# Substitutions in a minibinder against bacterial acylphosphatase

The target is a bacterial acylphosphatase: MPIARFHIEGRVQGVGFRAATRAAAMRIGLVGYAMNRADGSVEVLACGSEAALAELHDWLTIGPALAQVDRVCVSEAPDAVVSNANFEIHRGRDS

Starting binder: MSKEEKKQKALLKQLLEYAKKEGLTKEELDLIEEMFEDIVEDPHENEEARGVLGKVLEIESEELIEAFFKAMLEEAREIFKNQ

All structures and changes in binding described here are computed predictions, and none has been checked by measurement.

## Round 1: E41D

The starting binder is the first reference, the design to beat. Its Glu41, on helix 2, forms a salt bridge with target Arg18. Shortening it to aspartate is favored by the calculation, and the variant becomes the reference. Asp41 keeps that bridge and also lies against target Arg91 and pairs with it. The shorter side chain probably places its charge where both arginines can share it.

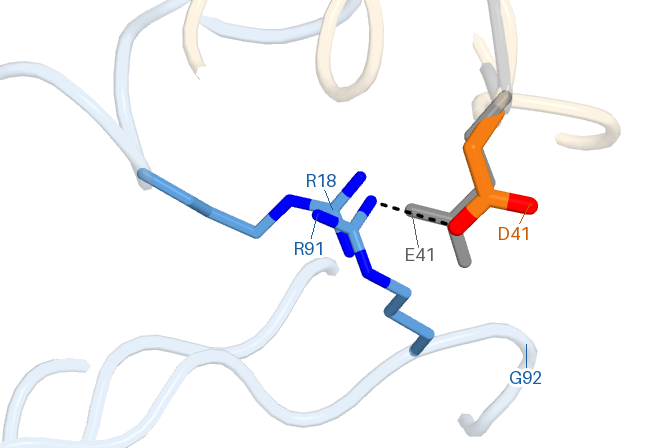
E41D with target Arg18, Arg91 and Gly92, showing the old side chain in gray, the new one in orange and target residues in blue. Here and below, any dashes link polar atoms that lie close in one sampled model; a bond that most other predictions lack is treated as absent in the text.

## Round 2: M35Q+E45Q

Binder Met35, on helix 2, rests against target Ala19, while binder Glu45, in a loop, grazes target Gln13. With glutamine at both positions, predicted binding is weaker, and the reference stays. The binder docks differently, with Gln35 just reaching target Gly14 and Gln45 making no lasting contact. Losing a nonpolar contact may be responsible, though the two substitutions are not separated.

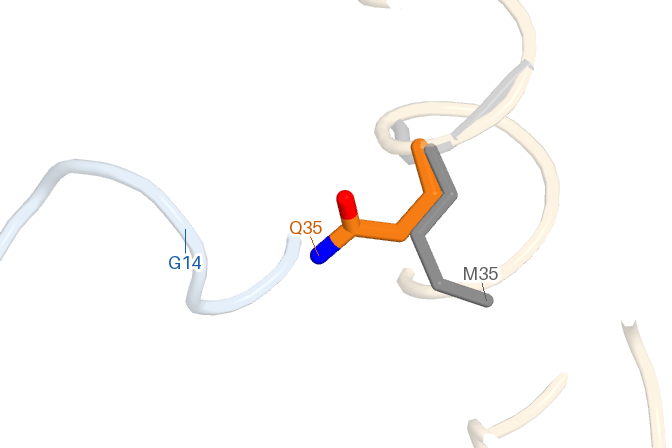
M35Q near target Gly14, with the earlier binder superimposed on the variant's pose.

## Round 3: K81P

Lys81 lies in the binder's tail, just past helix 4, and has no regular partner on the target. Proline here is strongly disfavored by the calculation and is dropped. The variant cannot be placed reliably on the target. No lost side-chain contact explains this, but proline's rigid backbone may disturb the end of the helix.

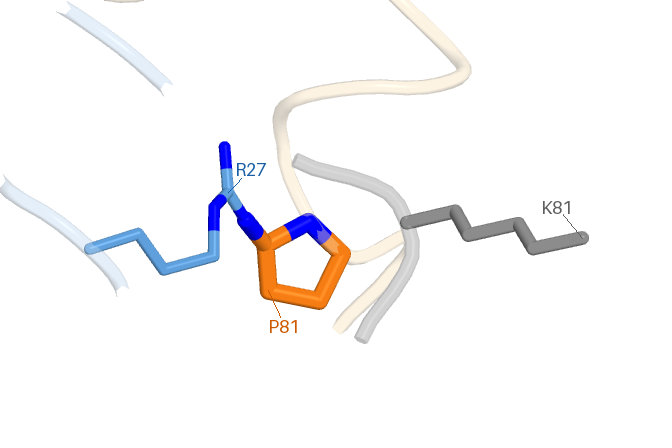
K81P shown with target Arg27.

## Round 4: D41N+D42E

Binder Asp41 bridges target Arg18 and Arg91, and its loop neighbor Asp42 sits against target Gly14. Neutralizing the first and lengthening the second is predicted to diminish binding, so neither is kept. Asn41 disengages, Glu42 pairs with target Arg18, and binder Asp38 loses its hydrogen bonds to the backbone of target Phe17 and Ala19. The new salt bridge apparently cannot repay these losses.

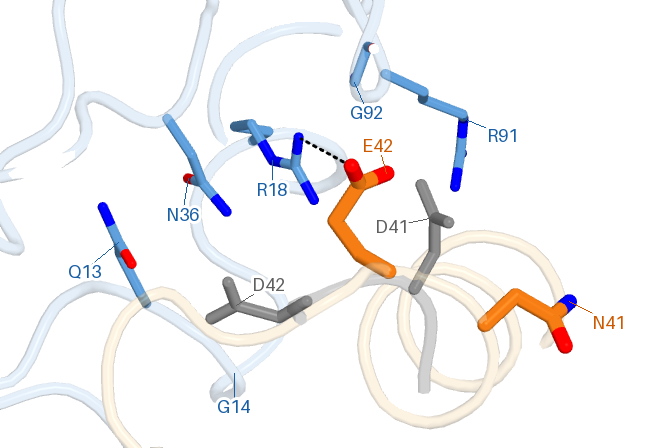
D41N+D42E among target Gln13, Gly14, Arg18, Asn36 and Arg91.

## Round 5: E34H+D41G

On binder helix 2, Glu34 touches target Ala19 and Ile89 and pairs with Arg22, while Asp41 holds target Arg18 and Arg91. The calculation disfavors this replacement of both acids, and the reference stands. His34 leans on target Arg22 and Ile89, and Gly41 has no stable contact. The binder shifts, so that its Asp30 and Asp42 pair with target Arg22 and Arg91, but its Phe68 and Ala71 leave target Leu66. That lost packing may contribute, as may glycine's tendency to loosen helices.

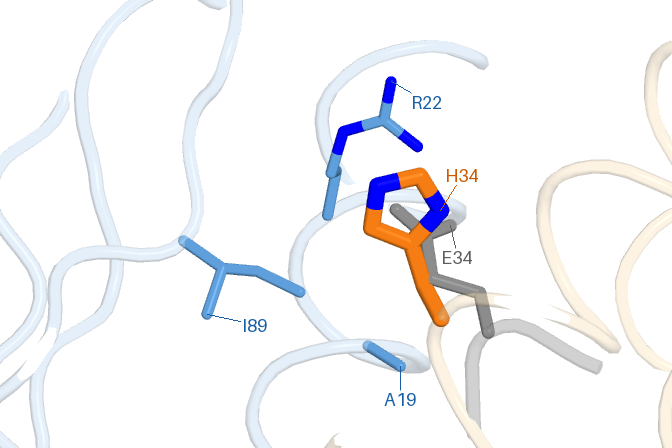
E34H beside target Ala19, Arg22 and Ile89.

## Round 6: I79W

Ile79, on binder helix 4, fits against target Ala20 and Ala23, and its backbone hydrogen-bonds to target Arg27. Predicted binding is much weaker with tryptophan, so isoleucine stays. No dependable bound arrangement emerges. Alanines let helices approach closely, and the large indole ring probably has too little room.

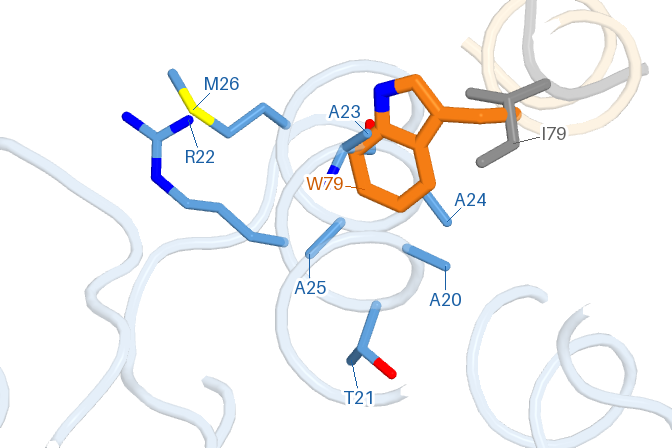
I79W, overlaid on the reference pose, beside target residues Ala20 through Met26.

## Round 7: E45W

Binder loop residue Glu45 only brushes target Gln13. Tryptophan in its place is predicted to diminish binding and is not retained. Trp45 finds no consistent partner, so the contacts say little about the cause. An exposed aromatic ring may suit this loop less than a charged side chain does.

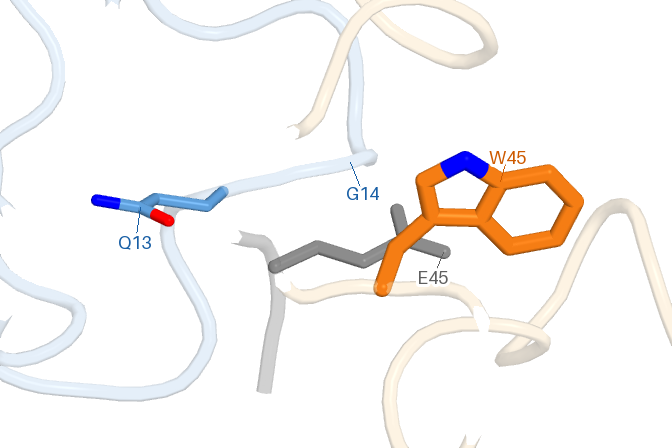
E45W shown with target Gln13 and Gly14.

## Round 8: D38E

Asp38, on binder helix 2, nestles against target Gly16, Arg18 and Ala19, hydrogen-bonds to the backbone of Phe17, Arg18 and Ala19, and forms a salt bridge with Arg18. Glutamate leaves predicted binding about the same, and the reference is unchanged. Glu38 preserves the bonds to the target backbone and the salt bridge, although binder Asp41 loses its bridge to Arg18. A target helix begins here, and its free backbone NH groups likely welcome either carboxylate.

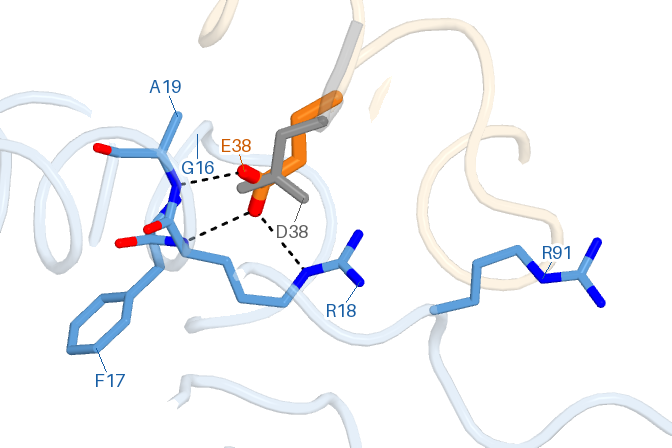
D38E with target Gly16, Phe17, Arg18, Ala19 and Arg91.

## Round 9: E34A

Binder Glu34 contacts target Ala19 and Ile89 and forms a salt bridge with Arg22. Trimming it to alanine is neither favored nor disfavored, and the reference keeps Glu34. Ala34 makes only glancing contact with target Ala19. The bridge seems to add little, as is common when water competes for surface charges.

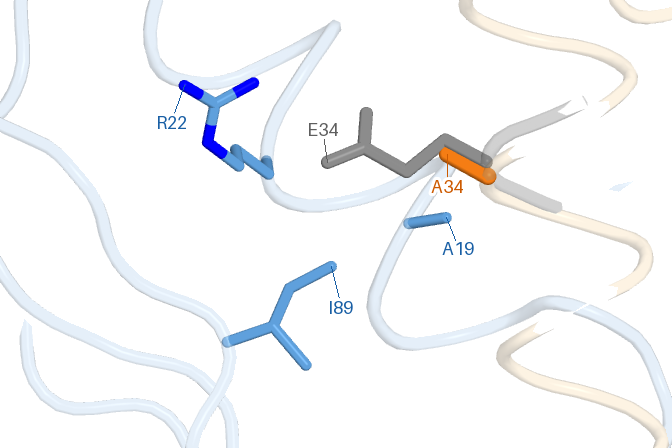
E34A near target Ala19, Arg22 and Ile89.

## Round 10: E75R

Glu75, on binder helix 4, lies against target Pro64 and hydrogen-bonds to the backbone of Ala65. Arginine is predicted to diminish binding sharply and is discarded. The binder's placement becomes too uncertain for contacts to be read. A long, positive side chain plausibly crowds this target loop, and it cannot accept a hydrogen bond as glutamate can.

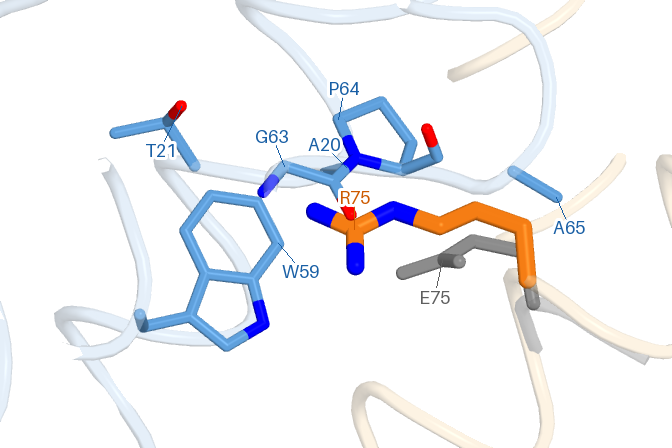
E75R, overlaid on the reference pose, near target Trp59, Pro64 and Ala65.

## Round 11: A49H+E75T

Binder loop residue Ala49 touches target Gly14, and binder Glu75 engages target Pro64 and Ala65. With histidine and threonine in their places, predicted binding is much stronger, and both join E41D in the new reference. His49 has no persistent target contact, while Thr75 keeps the packing and the backbone hydrogen bond. Nearby, binder Glu74 now meets target Ala65, and binder Glu78 hydrogen-bonds to target Trp59. Compact threonine may let helix 4 settle more snugly, but neither substitution is tested alone.

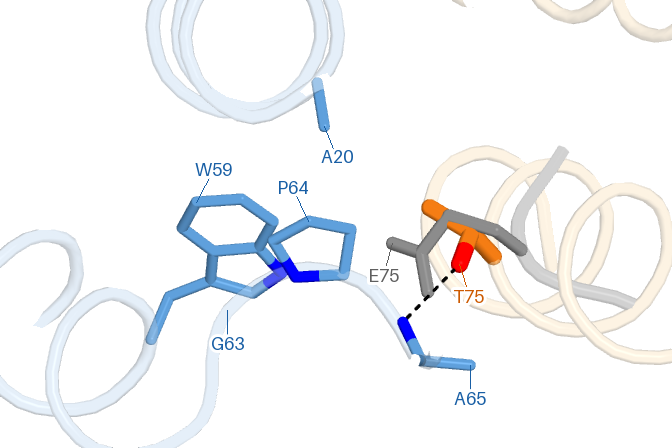
E75T with target Ala20, Trp59, Gly63, Pro64 and Ala65.

## Round 12: L31M+D41S

On binder helix 2, Leu31 rests on target Ala23, and Asp41 pairs with target Arg18 and Arg91. The combination is disfavored by the calculation and set aside. Met31 reaches target Ala20 as well as Ala23, but Ser41 only skims the arginines, and binder Glu78 loses its bond to target Trp59. The extra packing may not offset the reduced polar contact, or methionine may itself fit less well.

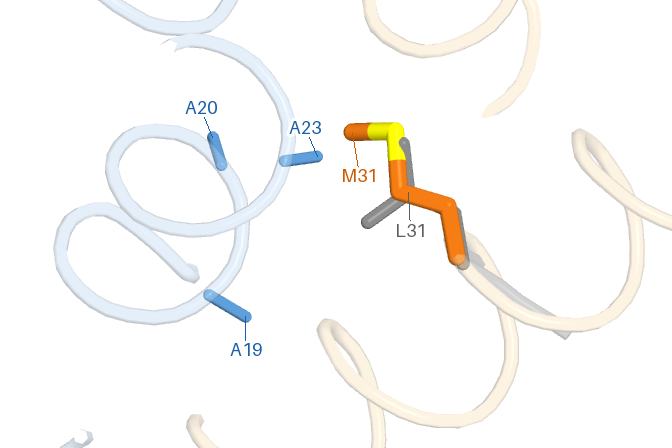
L31M beside target Ala19, Ala20 and Ala23.

## Round 13: E34D

In the current reference, Glu34 touches target Ala19 and pairs with target Arg22. Aspartate makes little difference to predicted binding and is not adopted. Asp34 loses the bridge and scarcely reaches Ala19, and the bond from binder Glu78 to target Trp59 also disappears. Neither interaction appears essential, so the Trp59 bond alone is unlikely to explain round 11.

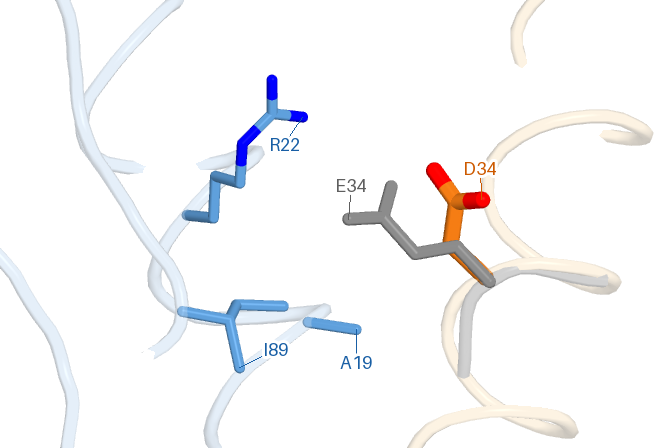
E34D with target Ala19, Arg22 and Ile89.

## Round 14: D38S

Binder Asp38 caps the target helix at Phe17, Arg18 and Ala19 and pairs with the Arg18 side chain. With serine, predicted binding is weaker, so aspartate stays. Ser38 makes only faint contact with target Arg18 and Ala19, and binder Glu78 releases target Trp59. Since glutamate is tolerated here, serine probably lacks the reach and negative charge that this site prefers.

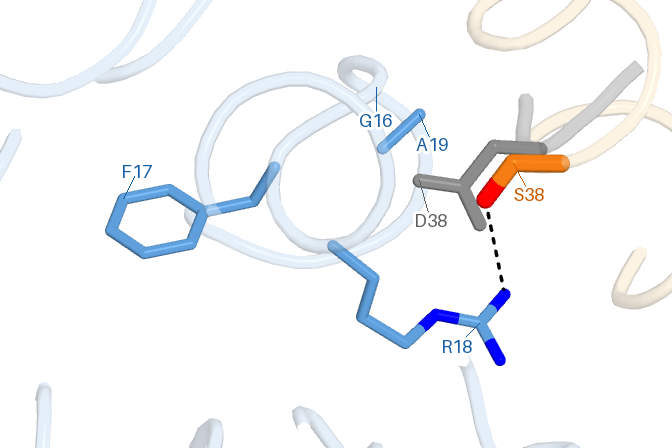
D38S facing target Gly16, Phe17, Arg18 and Ala19.

## Round 15: Q14R+E34D

Gln14, on binder helix 1, has no sustained target contact, whereas binder Glu34 meets target Ala19 and Arg22. The calculation is roughly indifferent to the pair, and the reference holds. Binder Arg14 stays out of the interface, Asp34 pairs with target Arg22, and binder Glu78 loses target Trp59. Position 14 probably matters little because neither side chain engages the target.

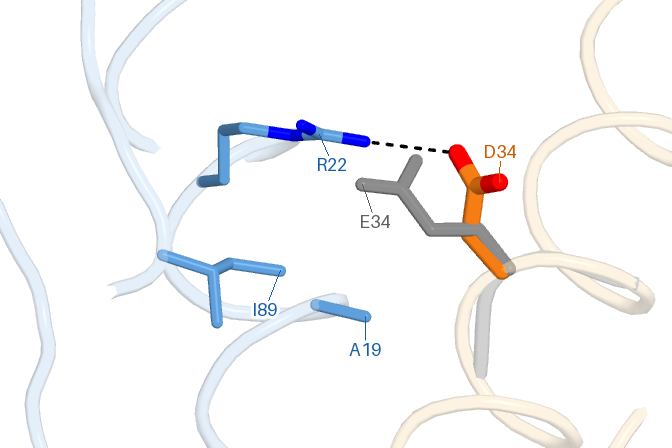
E34D in the Q14R+E34D variant, with target Ala19, Arg22 and Ile89.

## Round 16: E34D+V56I

Binder Glu34, the partner of target Ala19 and Arg22, changes along with Val56, which lies outside the interface on binder helix 3. Predicted binding is essentially unchanged, and neither substitution is carried forward. Asp34 grazes Ala19 and Arg22, Ile56 gains no partner, and binder Glu78 again lets go of target Trp59. The binder seems to accommodate the extra carbon at position 56.

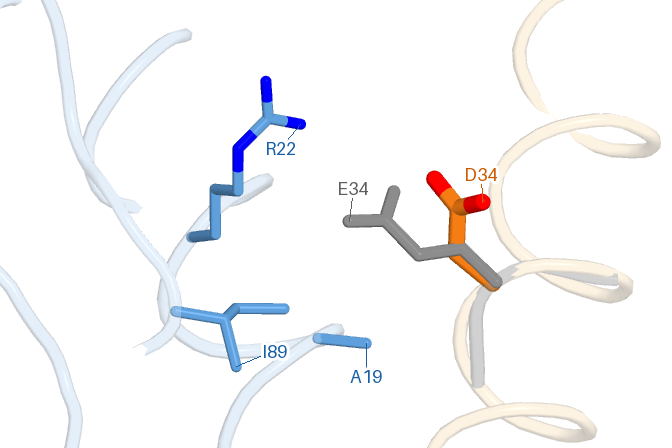
E34D in the E34D+V56I variant, with target Ala19, Arg22 and Ile89.

## Round 17: L12K+E34D

Leu12, on binder helix 1, does not engage the target, while binder Glu34 contacts target Ala19 and Arg22. The variant comes out about level with the reference in predicted binding and does not replace it. Lys12 remains off the interface, Asp34 bridges to target Arg22, and binder Asp38 adds a salt bridge with target Arg91. An additional ion pair, it seems, need not bring a net gain.

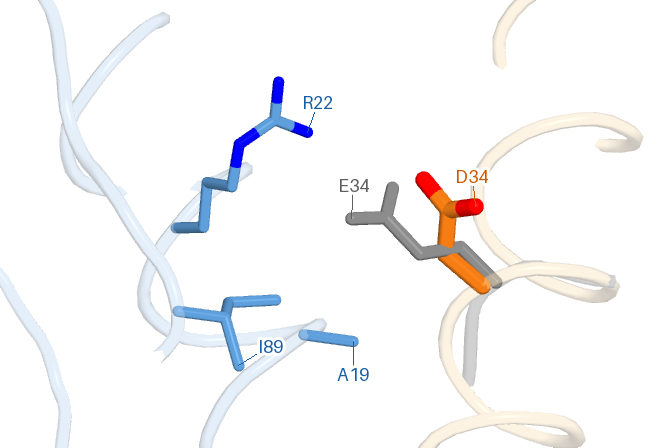
E34D in the L12K+E34D variant, with target Ala19, Arg22 and Ile89.

## Round 18: L31W+M35H

Leu31 and Met35, a turn apart on binder helix 2, cover target Ala23 and Ala19. Placing rings at both positions is heavily disfavored by the calculation, and the reference is retained. The model settles on no trustworthy complex. Tryptophan's bulk, histidine's polarity or both may be incompatible with close packing on these alanines.

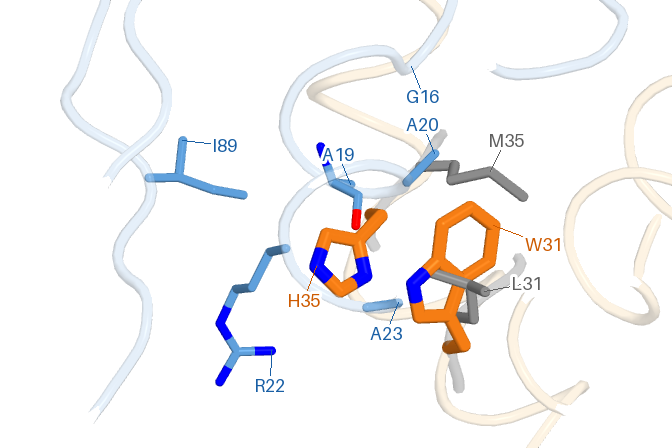
L31W+M35H, overlaid on the reference pose, near target Ala19, Ala20, Arg22 and Ala23.

## Round 19: D41S+F80Y

Binder Asp41 bridges target Arg18 and Arg91, and Phe80, on binder helix 4, has no firm target contact. Predicted binding stays about the same, so the reference remains. Ser41 hydrogen-bonds to target Arg91, Tyr80 brushes target Ala23 and Arg27, and binder Asp38 gains a bridge to Arg91. Binder Glu34 and Glu78 lose their contacts with target Ala19 and Trp59, respectively. The new bonds to Arg91 may compensate for the missing acid, which would fit the contrast with round 12, although the accompanying substitution also differs.

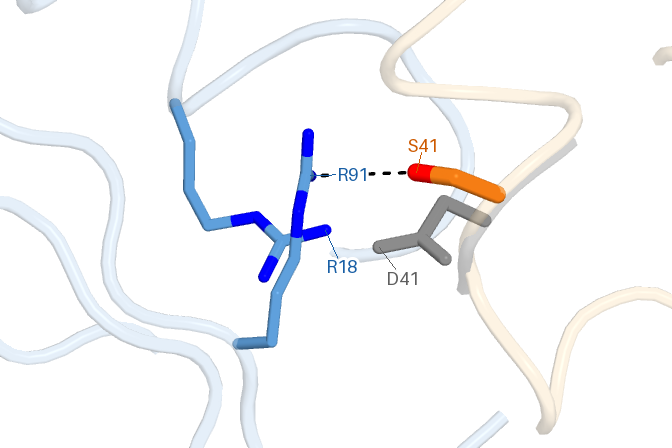
D41S with target Arg18 and Arg91.

## Final design: E41D+A49H+E75T

The best design is the one from round 11, with a confidently modelled interface and much stronger predicted binding than the start.

Final sequence: MSKEEKKQKALLKQLLEYAKKEGLTKEELDLIEEMFEDIVDDPHENEEHRGVLGKVLEIESEELIEAFFKAMLETAREIFKNQ

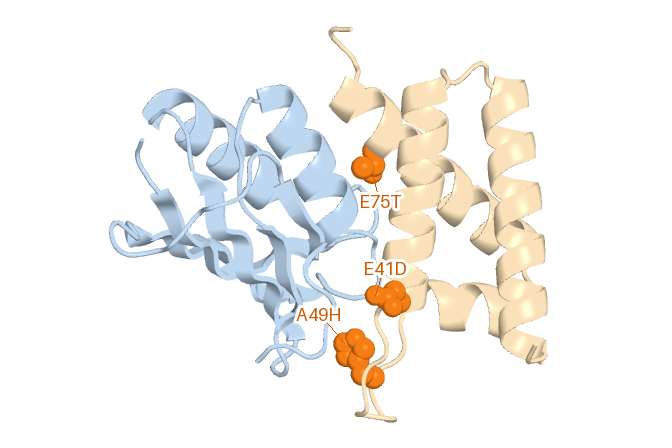
The final complex, with the target in pale blue, the binder in pale orange and the side chains from E41D+A49H+E75T as orange spheres.

## What the predictions favor

The predictions favor acids on binder helix 2. Position 38 suits aspartate or glutamate, whose carboxylate caps the target backbone from Phe17 to Ala19 and pairs with Arg18. At binder position 41, aspartate reaches both target Arg18 and Arg91 and is preferred to glutamate. Most variants lacking an acid there are disfavored, although all carry a second substitution and one with serine breaks even. Binder position 34 is forgiving, accepting alanine or aspartate.

On binder helix 4, the favored design has a small polar threonine at position 75, against target Pro64 and the Ala65 backbone, with the gain predicted only in combination with binder His49. Nonpolar side chains supply much of the remaining interface. Binder Leu31, Met35 and Ile79 cover target Ala19, Ala20 and Ala23, and binder Ile39 lies along target Gly14 to Gly16. Binder Phe68, Ala71 and Met72 gather around target Leu66, though, like Ile39, they are never varied.

The calculation favors keeping medium-sized hydrophobic residues opposite the target's alanines. It argues most strongly against bulky rings there, arginine at binder position 75 and proline at 81, and more moderately against serine at 38 and tryptophan at 45.